# Nanobody replacements against a Dabb family protein

The target is a Dabb family protein from Chloroflexota.

Target sequence: MRLPLPEPGPATESVTAPRPLTHVVLFKLQDRSNDNVQRAAAMLRSLAGVVPTLREIEVGVNVVVSARAYDIALVTRFDSLADMEAYQIHPRHQAVSATMRELSEAIVAVDYESAQPS

Starting nanobody binder, numbered sequentially along the chain: QVQLVESGGGLVQSGDSLRLSCTASGRDFSLMDVGWYRQAPGKRRELVADIGPNGNTEYADSVKGRFTISRDNTKDTVYLQMNSLKPEDTAVYYCNAFLQRGFELYWGKGTQVTVSS

Folding the sequences together gives this model.
Amino acid sequence: MRLPLPEPGPATESVTAPRPLTHVVLFKLQDRSNDNVQRAAAMLRSLAGVVPTLREIEVGVNVVVSARAYDIALVTRFDSLADMEAYQIHPRHQAVSATMRELSEAIVAVDYESAQPS
Amino acid sequence: QVQLVESGGGLVQSGDSLRLSCTASGRDFSLMDVGWYRQAPGKRRELVADIGPNGNTEYADSVKGRFTISRDNTKDTVYLQMNSLKPEDTAVYYCNAFLQRGFELYWGKGTQVTVSS
Repeated sequence: MRLPLPEPGPATESVTAPRPLTHVVLFKLQDRSNDNVQRAAAMLRSLAGVVPTLREIEVGVNVVVSARAYDIALVTRFDSLADMEAYQIHPRHQAVSATMRELSEAIVAVDYESAQPS
Repeated sequence: QVQLVESGGGLVQSGDSLRLSCTASGRDFSLMDVGWYRQAPGKRRELVADIGPNGNTEYADSVKGRFTISRDNTKDTVYLQMNSLKPEDTAVYYCNAFLQRGFELYWGKGTQVTVSS
């Protein structure tokens, strides 16, 4: 079933607000011991409440062992791409990112514009 | 995606010089921290030298004064000039690139450097 959306009138410039953005990052650590994974996850969680444009943050530690599994998921939400870009240059993010570079074997990500059901 | 291809490794004598090159394909090279790590058999991978987007450099204490990192953003290439090589410098040298904004981490496949006494 399609939800009805307002249709813009002819010849109007778009008034569509920027859509929320979700940034998902998966980390595979070099040292995958539980203590090290928990310490890395805590560092990522320290971004909460200190970066003004970061609307939501979830940090999950993998609980299903498999050959394809990564160790940590970071899920962050922003009101716009511009807000994510501001987060990415924030000094606290830069410090956390530098540390995660040193701890990680591999990092993968996906970024997508979210739509919120009304 | 970014791919990193190293070149310039080889077998040399103690006191010799080598120049490593790492060429990136893809995008955003000028925004990345780029550099070199090395790993000797049975040892942990360690930082050798790094150069940021603003040209700021960092070196391991063991290579300061002997190694010089530089970058050419028009060629998407980072260089490591290694002078006064010692047997202790023997390792596989890996190019590393990191885009801090998105936690994007890339490694090269590595190039062997062997320094005989």

All structures and effects here come from comparing computed models, not from measurement.

## CDR1 and CDR3 at the target's helical face

Trial 1. Is the binder with p.Asp33Leu predicted to bind better than, worse than or the same as the working design, at present the starting sequence?

Result: Worse. Binder Asp33, in CDR1, only grazes target Arg101, too slight a contact to explain why the leucine variant cannot be placed reliably. The working design stays.

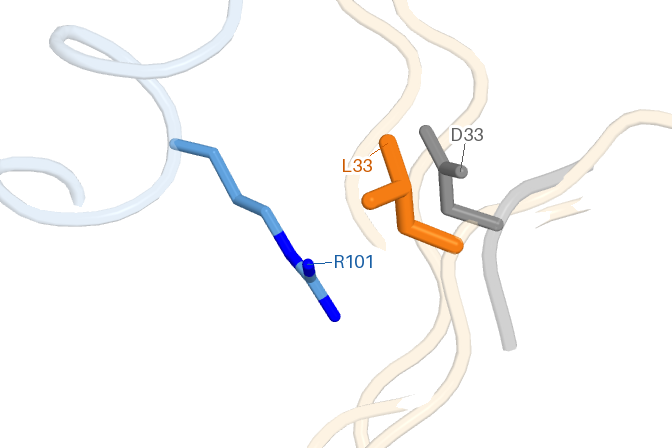
The p.Asp33Leu replacement beside target Arg101, with the old side chain gray, the new one orange and target residues blue. Here and below, any dashes link polar atoms that lie close in one sampled model; the text goes by what most predictions agree on, which may be fewer bonds.

Trial 2. Does p.Gln100Leu leave predicted affinity intact?

Result: No, predicted affinity drops. Binder Gln100, in CDR3, rests on target Gln94 and Ser97. Its side chain hydrogen-bonds to the Gln94 backbone, and its own backbone to Ser97. Leucine cannot make the side-chain bond, which may matter in this particular sequence, but its pose is uncertain. The replacement is set aside.

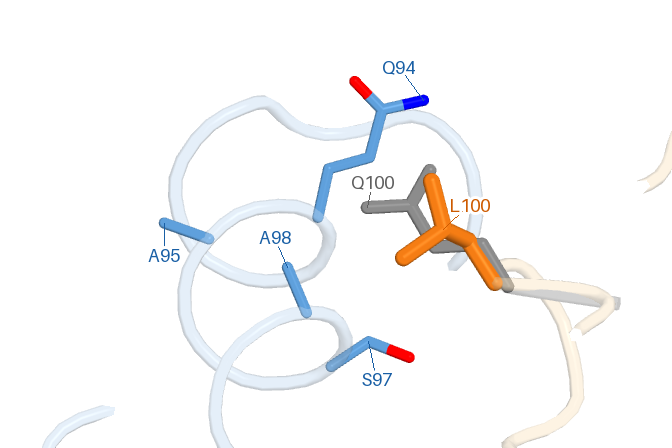
The p.Gln100Leu replacement with target Gln94, Ala95, Ser97 and Ala98.

Trial 3. Is the p.Phe98Leu + p.Arg101Val + p.Gly102Asp + p.Leu105Phe variant expected to bind more tightly than the working design?

Result: No, far less tightly in the prediction. Binder Phe98 lies against target Ser97 and Arg101, while the binder's own Arg101 meets target Gln88. Binder Gly102 skims the surface, and Leu105 covers target Ser104 and Ile107. Changing so much of CDR3 leaves no dependable pose and no single culprit, and nothing is kept.

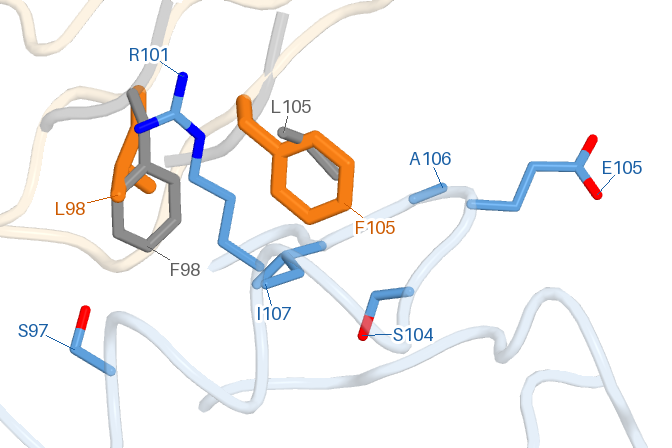
The p.Leu105Phe and p.Phe98Leu replacements with target Ser97, Arg101 and Ser104 through Ile107.

## CDR3 between helix and strands

Trial 4. Should we expect p.Phe103Met to leave binding intact, or change it?

Result: Change it, for the better in the model. Binder Phe103 reaches into a largely hydrophobic pocket lined by target Val25, Phe27, Leu74, His93, Ser97, Met100 and Ile107. Methionine keeps Phe27, His93, Ser97 and Ile107 but gives up the rest. A flexible, unbranched side chain may fit here more comfortably than a rigid ring, even though it touches less. This variant becomes the working design.

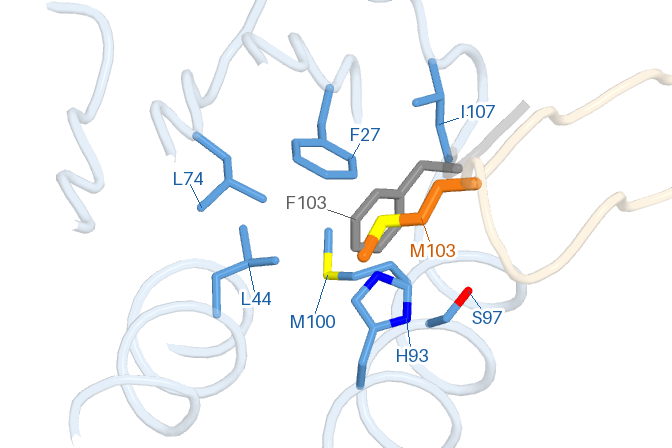
The p.Phe103Met replacement among target Phe27, Leu44, Leu74, His93, Ser97, Met100 and Ile107.

Trial 5. Is predicted binding better, worse or the same with p.Asn96Lys?

Result: Worse. Binder Asn96, at the base of CDR3, hydrogen-bonds to target Arg101. Lysine cannot accept that bond and brings a like charge near the arginine, which may be why the model finds no convincing arrangement. Asn96 stays.

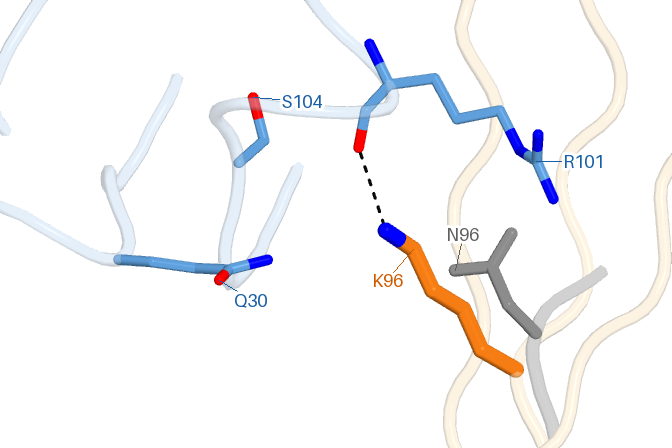
The p.Asn96Lys replacement with target Gln30, Arg101 and Ser104.

Trial 6. Does p.Leu105Glu preserve the binder's computed affinity?

Result: No, computed affinity drops steeply. Binder Leu105 now lies over target Ser104, Ala106 and Ile107, and the glutamate variant has no trustworthy pose. A carboxylate probably suits this mostly nonpolar patch poorly, since covering it would strip away water without supplying a countercharge. Leucine is retained.

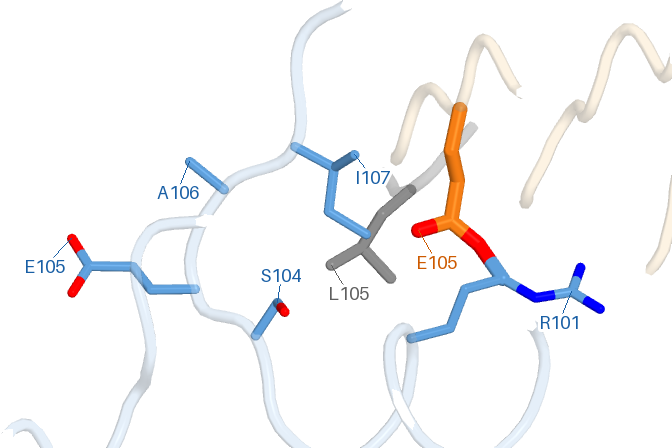
The p.Leu105Glu replacement with target Arg101 and Ser104 through Ile107.

Trial 7. Does the model have p.Val34Ile + p.Asn96Gly + p.Phe98His + p.Arg101Asp binding more tightly than the working design?

Result: No, far less tightly in the model. Binder Val34 only brushes target Arg101, but Asn96 hydrogen-bonds to it and Phe98 presses against it. Glycine removes that bond, histidine offers a smaller, more polar ring, and aspartate reverses the binder's charge beside target Gln88. Any of these could underlie the unresolved pose, and the set is dropped.

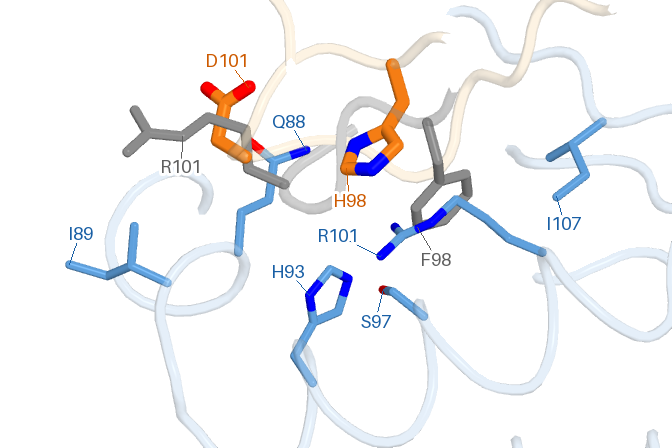
The p.Arg101Asp and p.Phe98His replacements with target Gln88, Ile89, His93, Ser97, Arg101 and Ile107.

## The helical face and the CDR2 rim

Trial 8. Should we expect p.Pro53Ser + p.Asn54Asp + p.Leu99Asn + p.Gln100Leu to change binding?

Result: Yes, predicted binding changes for the better. Binder positions 53 and 54, in CDR2, make no lasting target contact before or after, while Asn99 newly grazes target Ser97. Binder Leu100 loses glutamine's bond to the Gln94 backbone, keeps the backbone bond to Ser97, and lies along target Gln94, Ser97 and Ala98.

That nonpolar packing could compensate for the lost bond. Yet the same leucine fared worse alone in trial 2, so its value seems to depend on Met103 or the accompanying replacements. All four enter the working design.

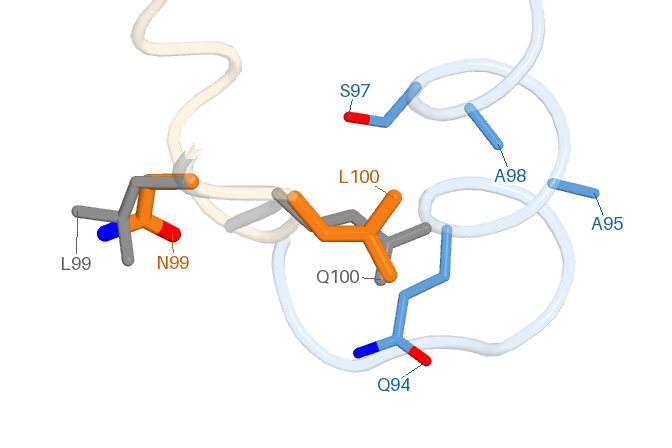
The p.Gln100Leu and p.Leu99Asn replacements with target Gln94, Ala95, Ser97 and Ala98.

Trial 9. Is p.Asp33Leu + p.Asn56Gly + p.Glu58Lys predicted to be better, worse or the same for binding?

Result: Better. Binder Leu33 settles against target Arg101, which aspartate scarcely reached, perhaps using the arginine's nonpolar stem. The CDR2 positions 56 and 58 remain without steady contacts, and binder Leu100 loses its packing on target Gln94. Leu33 alone was unfavorable in trial 1, so the gain belongs to the combination in this newer background. All three are carried forward.

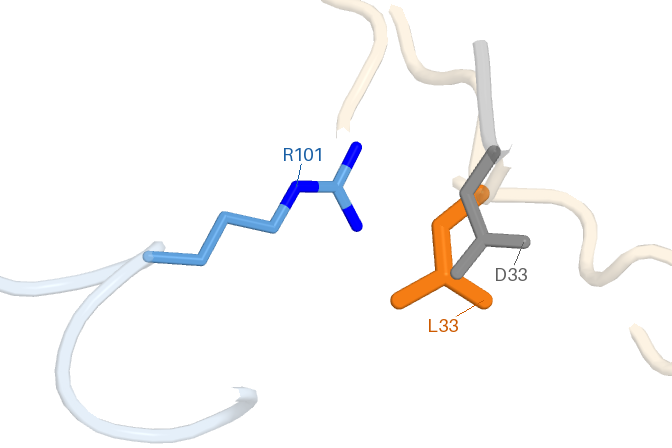
The p.Asp33Leu replacement next to target Arg101.

## Target Arg101 and the surrounding surface

Trial 10. Does p.Asn96Ser leave modelled affinity intact?

Result: No, modelled affinity falls sharply. Binder Asn96 still hydrogen-bonds to target Arg101, whereas the serine variant cannot be positioned with confidence. Serine can accept a hydrogen bond but may be too short to make this one. The working design is unchanged.

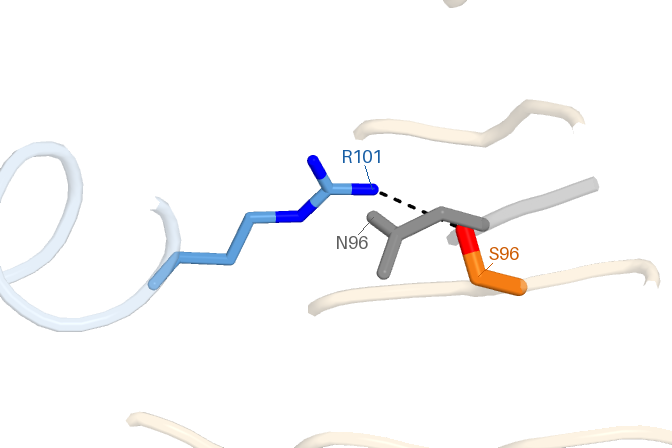
The p.Asn96Ser replacement near target Arg101.

Trial 11. Is p.Leu33Tyr + p.Leu100Phe + p.Arg101Lys predicted to bind more tightly than the working design?

Result: No, much less tightly. Binder Leu33 sits on target Arg101, Leu100 on target Ser97 and Ala98, and binder Arg101 now on target Ile89. The new rings may crowd the helix, and lysine keeps arginine's charge without its flat end group. With the pose in doubt, these effects cannot be separated, and none of the replacements is adopted.

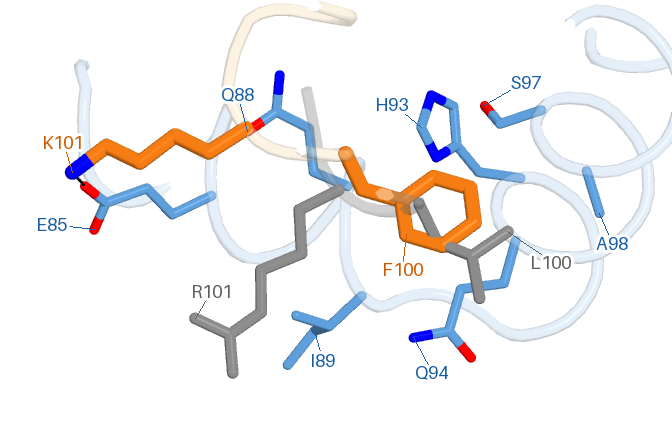
The p.Leu100Phe and p.Arg101Lys replacements with target Glu85, Gln88, Ile89, His93, Gln94, Ser97 and Ala98.

Trial 12. Should we expect p.Asp50Thr to leave binding as it is, or change it?

Result: Change it, greatly for the worse in the prediction. Binder Asp50, in CDR2, forms a salt bridge with target Arg101. Neutral threonine cannot, and no reliable complex emerges. The charge pairing probably anchors the interface, and Asp50 remains.

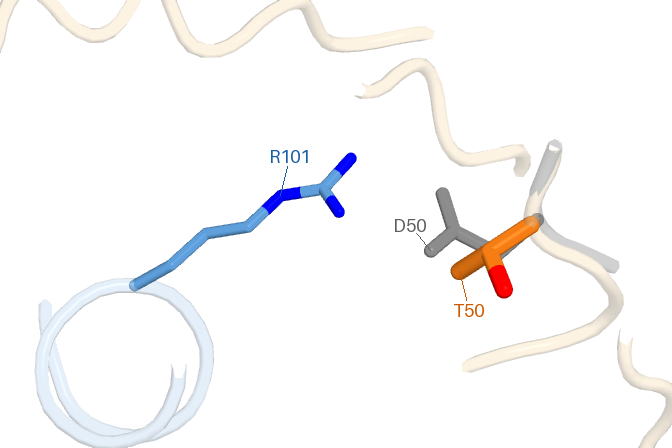
The p.Asp50Thr replacement near target Arg101, laid onto the working design's pose.

Trial 13. Is predicted binding better, worse or the same with p.Leu33Ala + p.Gly35Arg + p.Asn99Thr + p.Leu105Pro?

Result: Far worse. Binder Leu33 and Gly35 both border target Arg101, so alanine withdraws packing while arginine adds bulk and a like charge. Binder Asn99 only skims target Ser97. Proline at 105 would cover less of target Ser104, Ala106 and Ile107 and constrain the backbone. These are only possible causes, as the pose is unsettled, and the set is discarded.

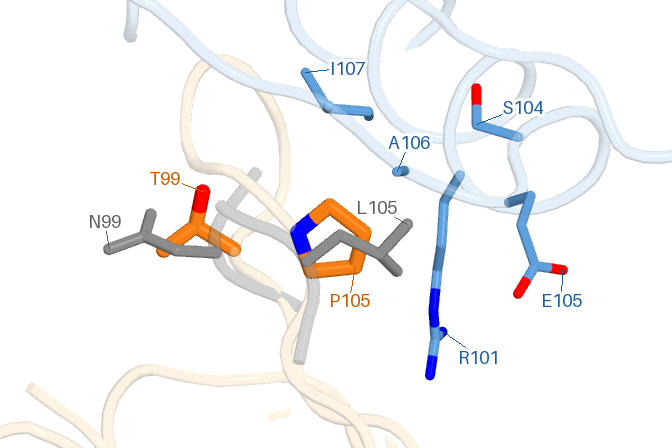
The p.Leu105Pro and p.Asn99Thr replacements with target Arg101 and Ser104 through Ile107, laid onto the working design's pose.

Trial 14. Does predicted affinity hold with p.Phe98Leu + p.Leu100Met + p.Gly102Leu + p.Met103Val?

Result: No, it is predicted to drop heavily. Binder Phe98 and Leu100 lie on the helix around target Ser97, Gly102 passes close to target Gln88, and Met103 occupies the pocket at target Phe27. Valine may be too short for that pocket, and leucine may crowd the space glycine leaves. The variant lacks a credible pose, suggesting that hydrophobicity without the matching shape is insufficient. Nothing carries forward.

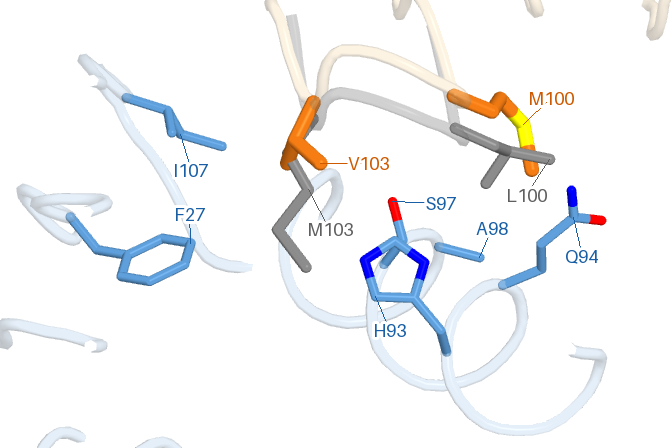
The p.Met103Val and p.Leu100Met replacements with target Phe27, His93, Gln94, Ser97, Ala98 and Ile107, laid onto the working design's pose.

Trial 15. Is p.Gly35Asn + p.Leu100Phe + p.Arg101Asn expected to bind more tightly than the working design?

Result: No, the expected binding is far weaker. The binder gains a side chain beside target Arg101 and a ring over target Ser97 and Ala98, and loses the long side chain resting on target Ile89. The model cannot settle on a pose. Phe100 also appeared in trial 11, but neither trial isolates it. The working design stands.

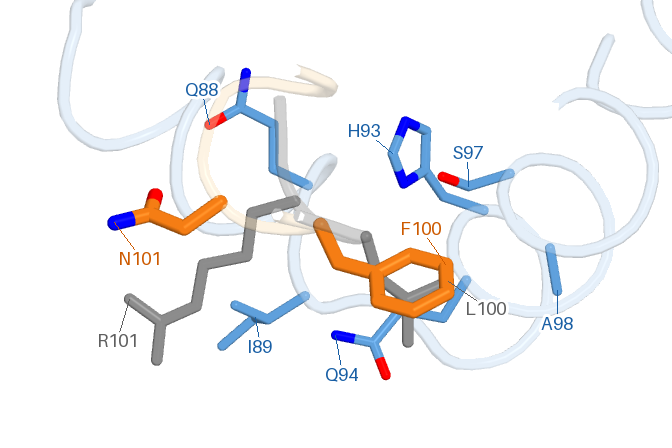
The p.Leu100Phe and p.Arg101Asn replacements with target Gln88, Ile89, His93, Gln94, Ser97 and Ala98, laid onto the working design's pose.

Trial 16. Should we expect p.Asn96Thr to preserve binding, or alter it?

Result: Alter it, much for the worse in the model, with no secure placement. Like serine, threonine holds its oxygen closer to the backbone than binder Asn96 does, and may miss target Arg101. Asparagine is kept.

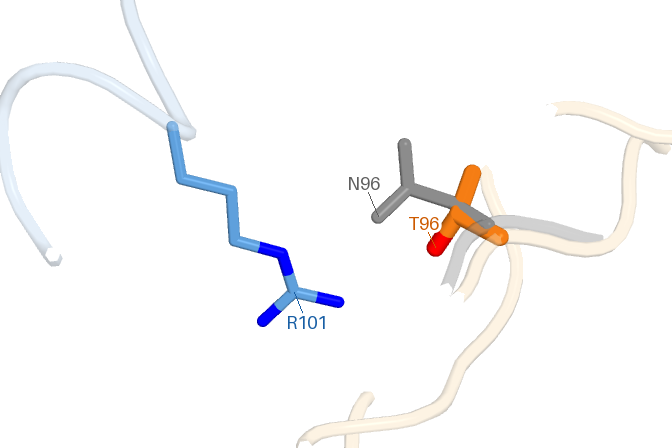
The p.Asn96Thr replacement near target Arg101, laid onto the working design's pose.

Trial 17. Is p.Asn96Arg better, worse or the same for predicted binding?

Result: Far worse, and the pose is uncertain. Arginine trades the binder's hydrogen-bond acceptor for a large positive group facing target Arg101. Together with lysine, serine and threonine, this suggests that the position needs an acceptor with asparagine's reach. Asn96 stays.

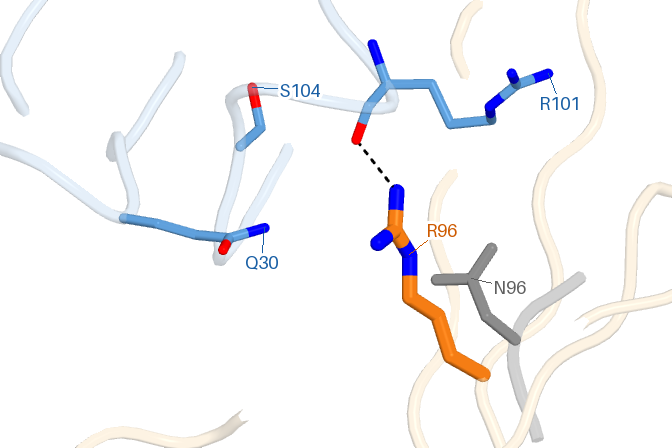
The p.Asn96Arg replacement with target Gln30, Arg101 and Ser104.

Trial 18. Does p.Met32Tyr leave computed affinity intact?

Result: No, computed affinity actually increases. Neither methionine nor tyrosine at this CDR1 position holds a target contact, though binder Leu100 regains its packing on target Gln94. Tyrosine might influence the loops indirectly, but its own contacts do not explain the gain. It joins the working design.

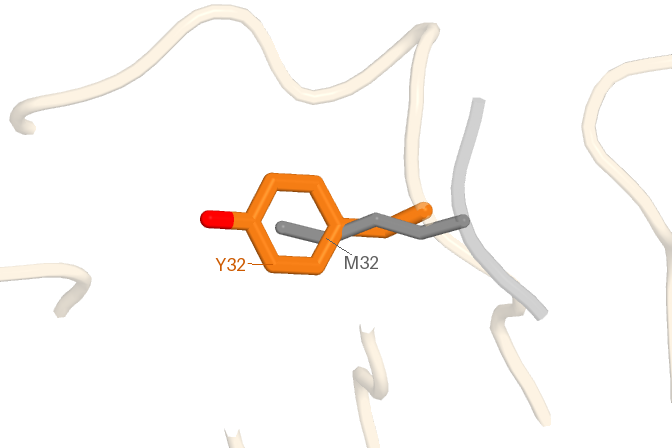
The p.Met32Tyr replacement, with no target residue close enough to be drawn.

## The whole interface

The best design overall carries p.Met32Tyr + p.Asp33Leu + p.Pro53Ser + p.Asn54Asp + p.Asn56Gly + p.Glu58Lys + p.Leu99Asn + p.Gln100Leu + p.Phe103Met. It is predicted to bind far better than the starting design, with moderate confidence in the modelled interface.

Final sequence: QVQLVESGGGLVQSGDSLRLSCTASGRDFSLYLVGWYRQAPGKRRELVADIGSDGGTKYADSVKGRFTISRDNTKDTVYLQMNSLKPEDTAVYYCNAFNLRGMELYWGKGTQVTVSS

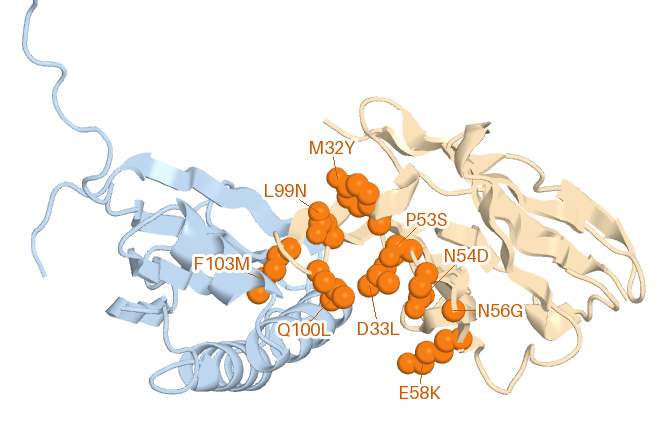
The final complex, with the target pale blue, the binder pale orange and side chains that differ from the start as orange spheres.

The binder's framework also contributes, although no trial varies these contacts. Binder Arg44 and Arg45 form salt bridges with target Asp31 and Glu105, respectively. Binder Tyr37 hydrogen-bonds to target Glu102, and binder Trp107 to the target's Glu105 backbone.

Above all, the predictions favor surrounding target Arg101 with a negative charge at binder position 50 and asparagine's amide at 96. Phe98 and, in the final background, Leu33 pack alongside. They favor flexible, hydrophobic methionine at 103 for the pocket at target Phe27, and leucine at 105 over target Ala106 and Ile107. Leu100 suits the helix at target Gln94, Ser97 and Ala98, but like Leu33 it appears in an improvement only with other replacements. Binder Arg101 stays against target Gln88 and Ile89, though it is never tested alone.

The predictions argue against removing the charge at 50, placing positive or short hydroxyl side chains at 96, and putting an acid at 105. Less certainly, since the evidence comes from combinations, they disfavor enlarging Gly35 or Gly102, adding a ring at 100 and reshaping several CDR3 contacts at once.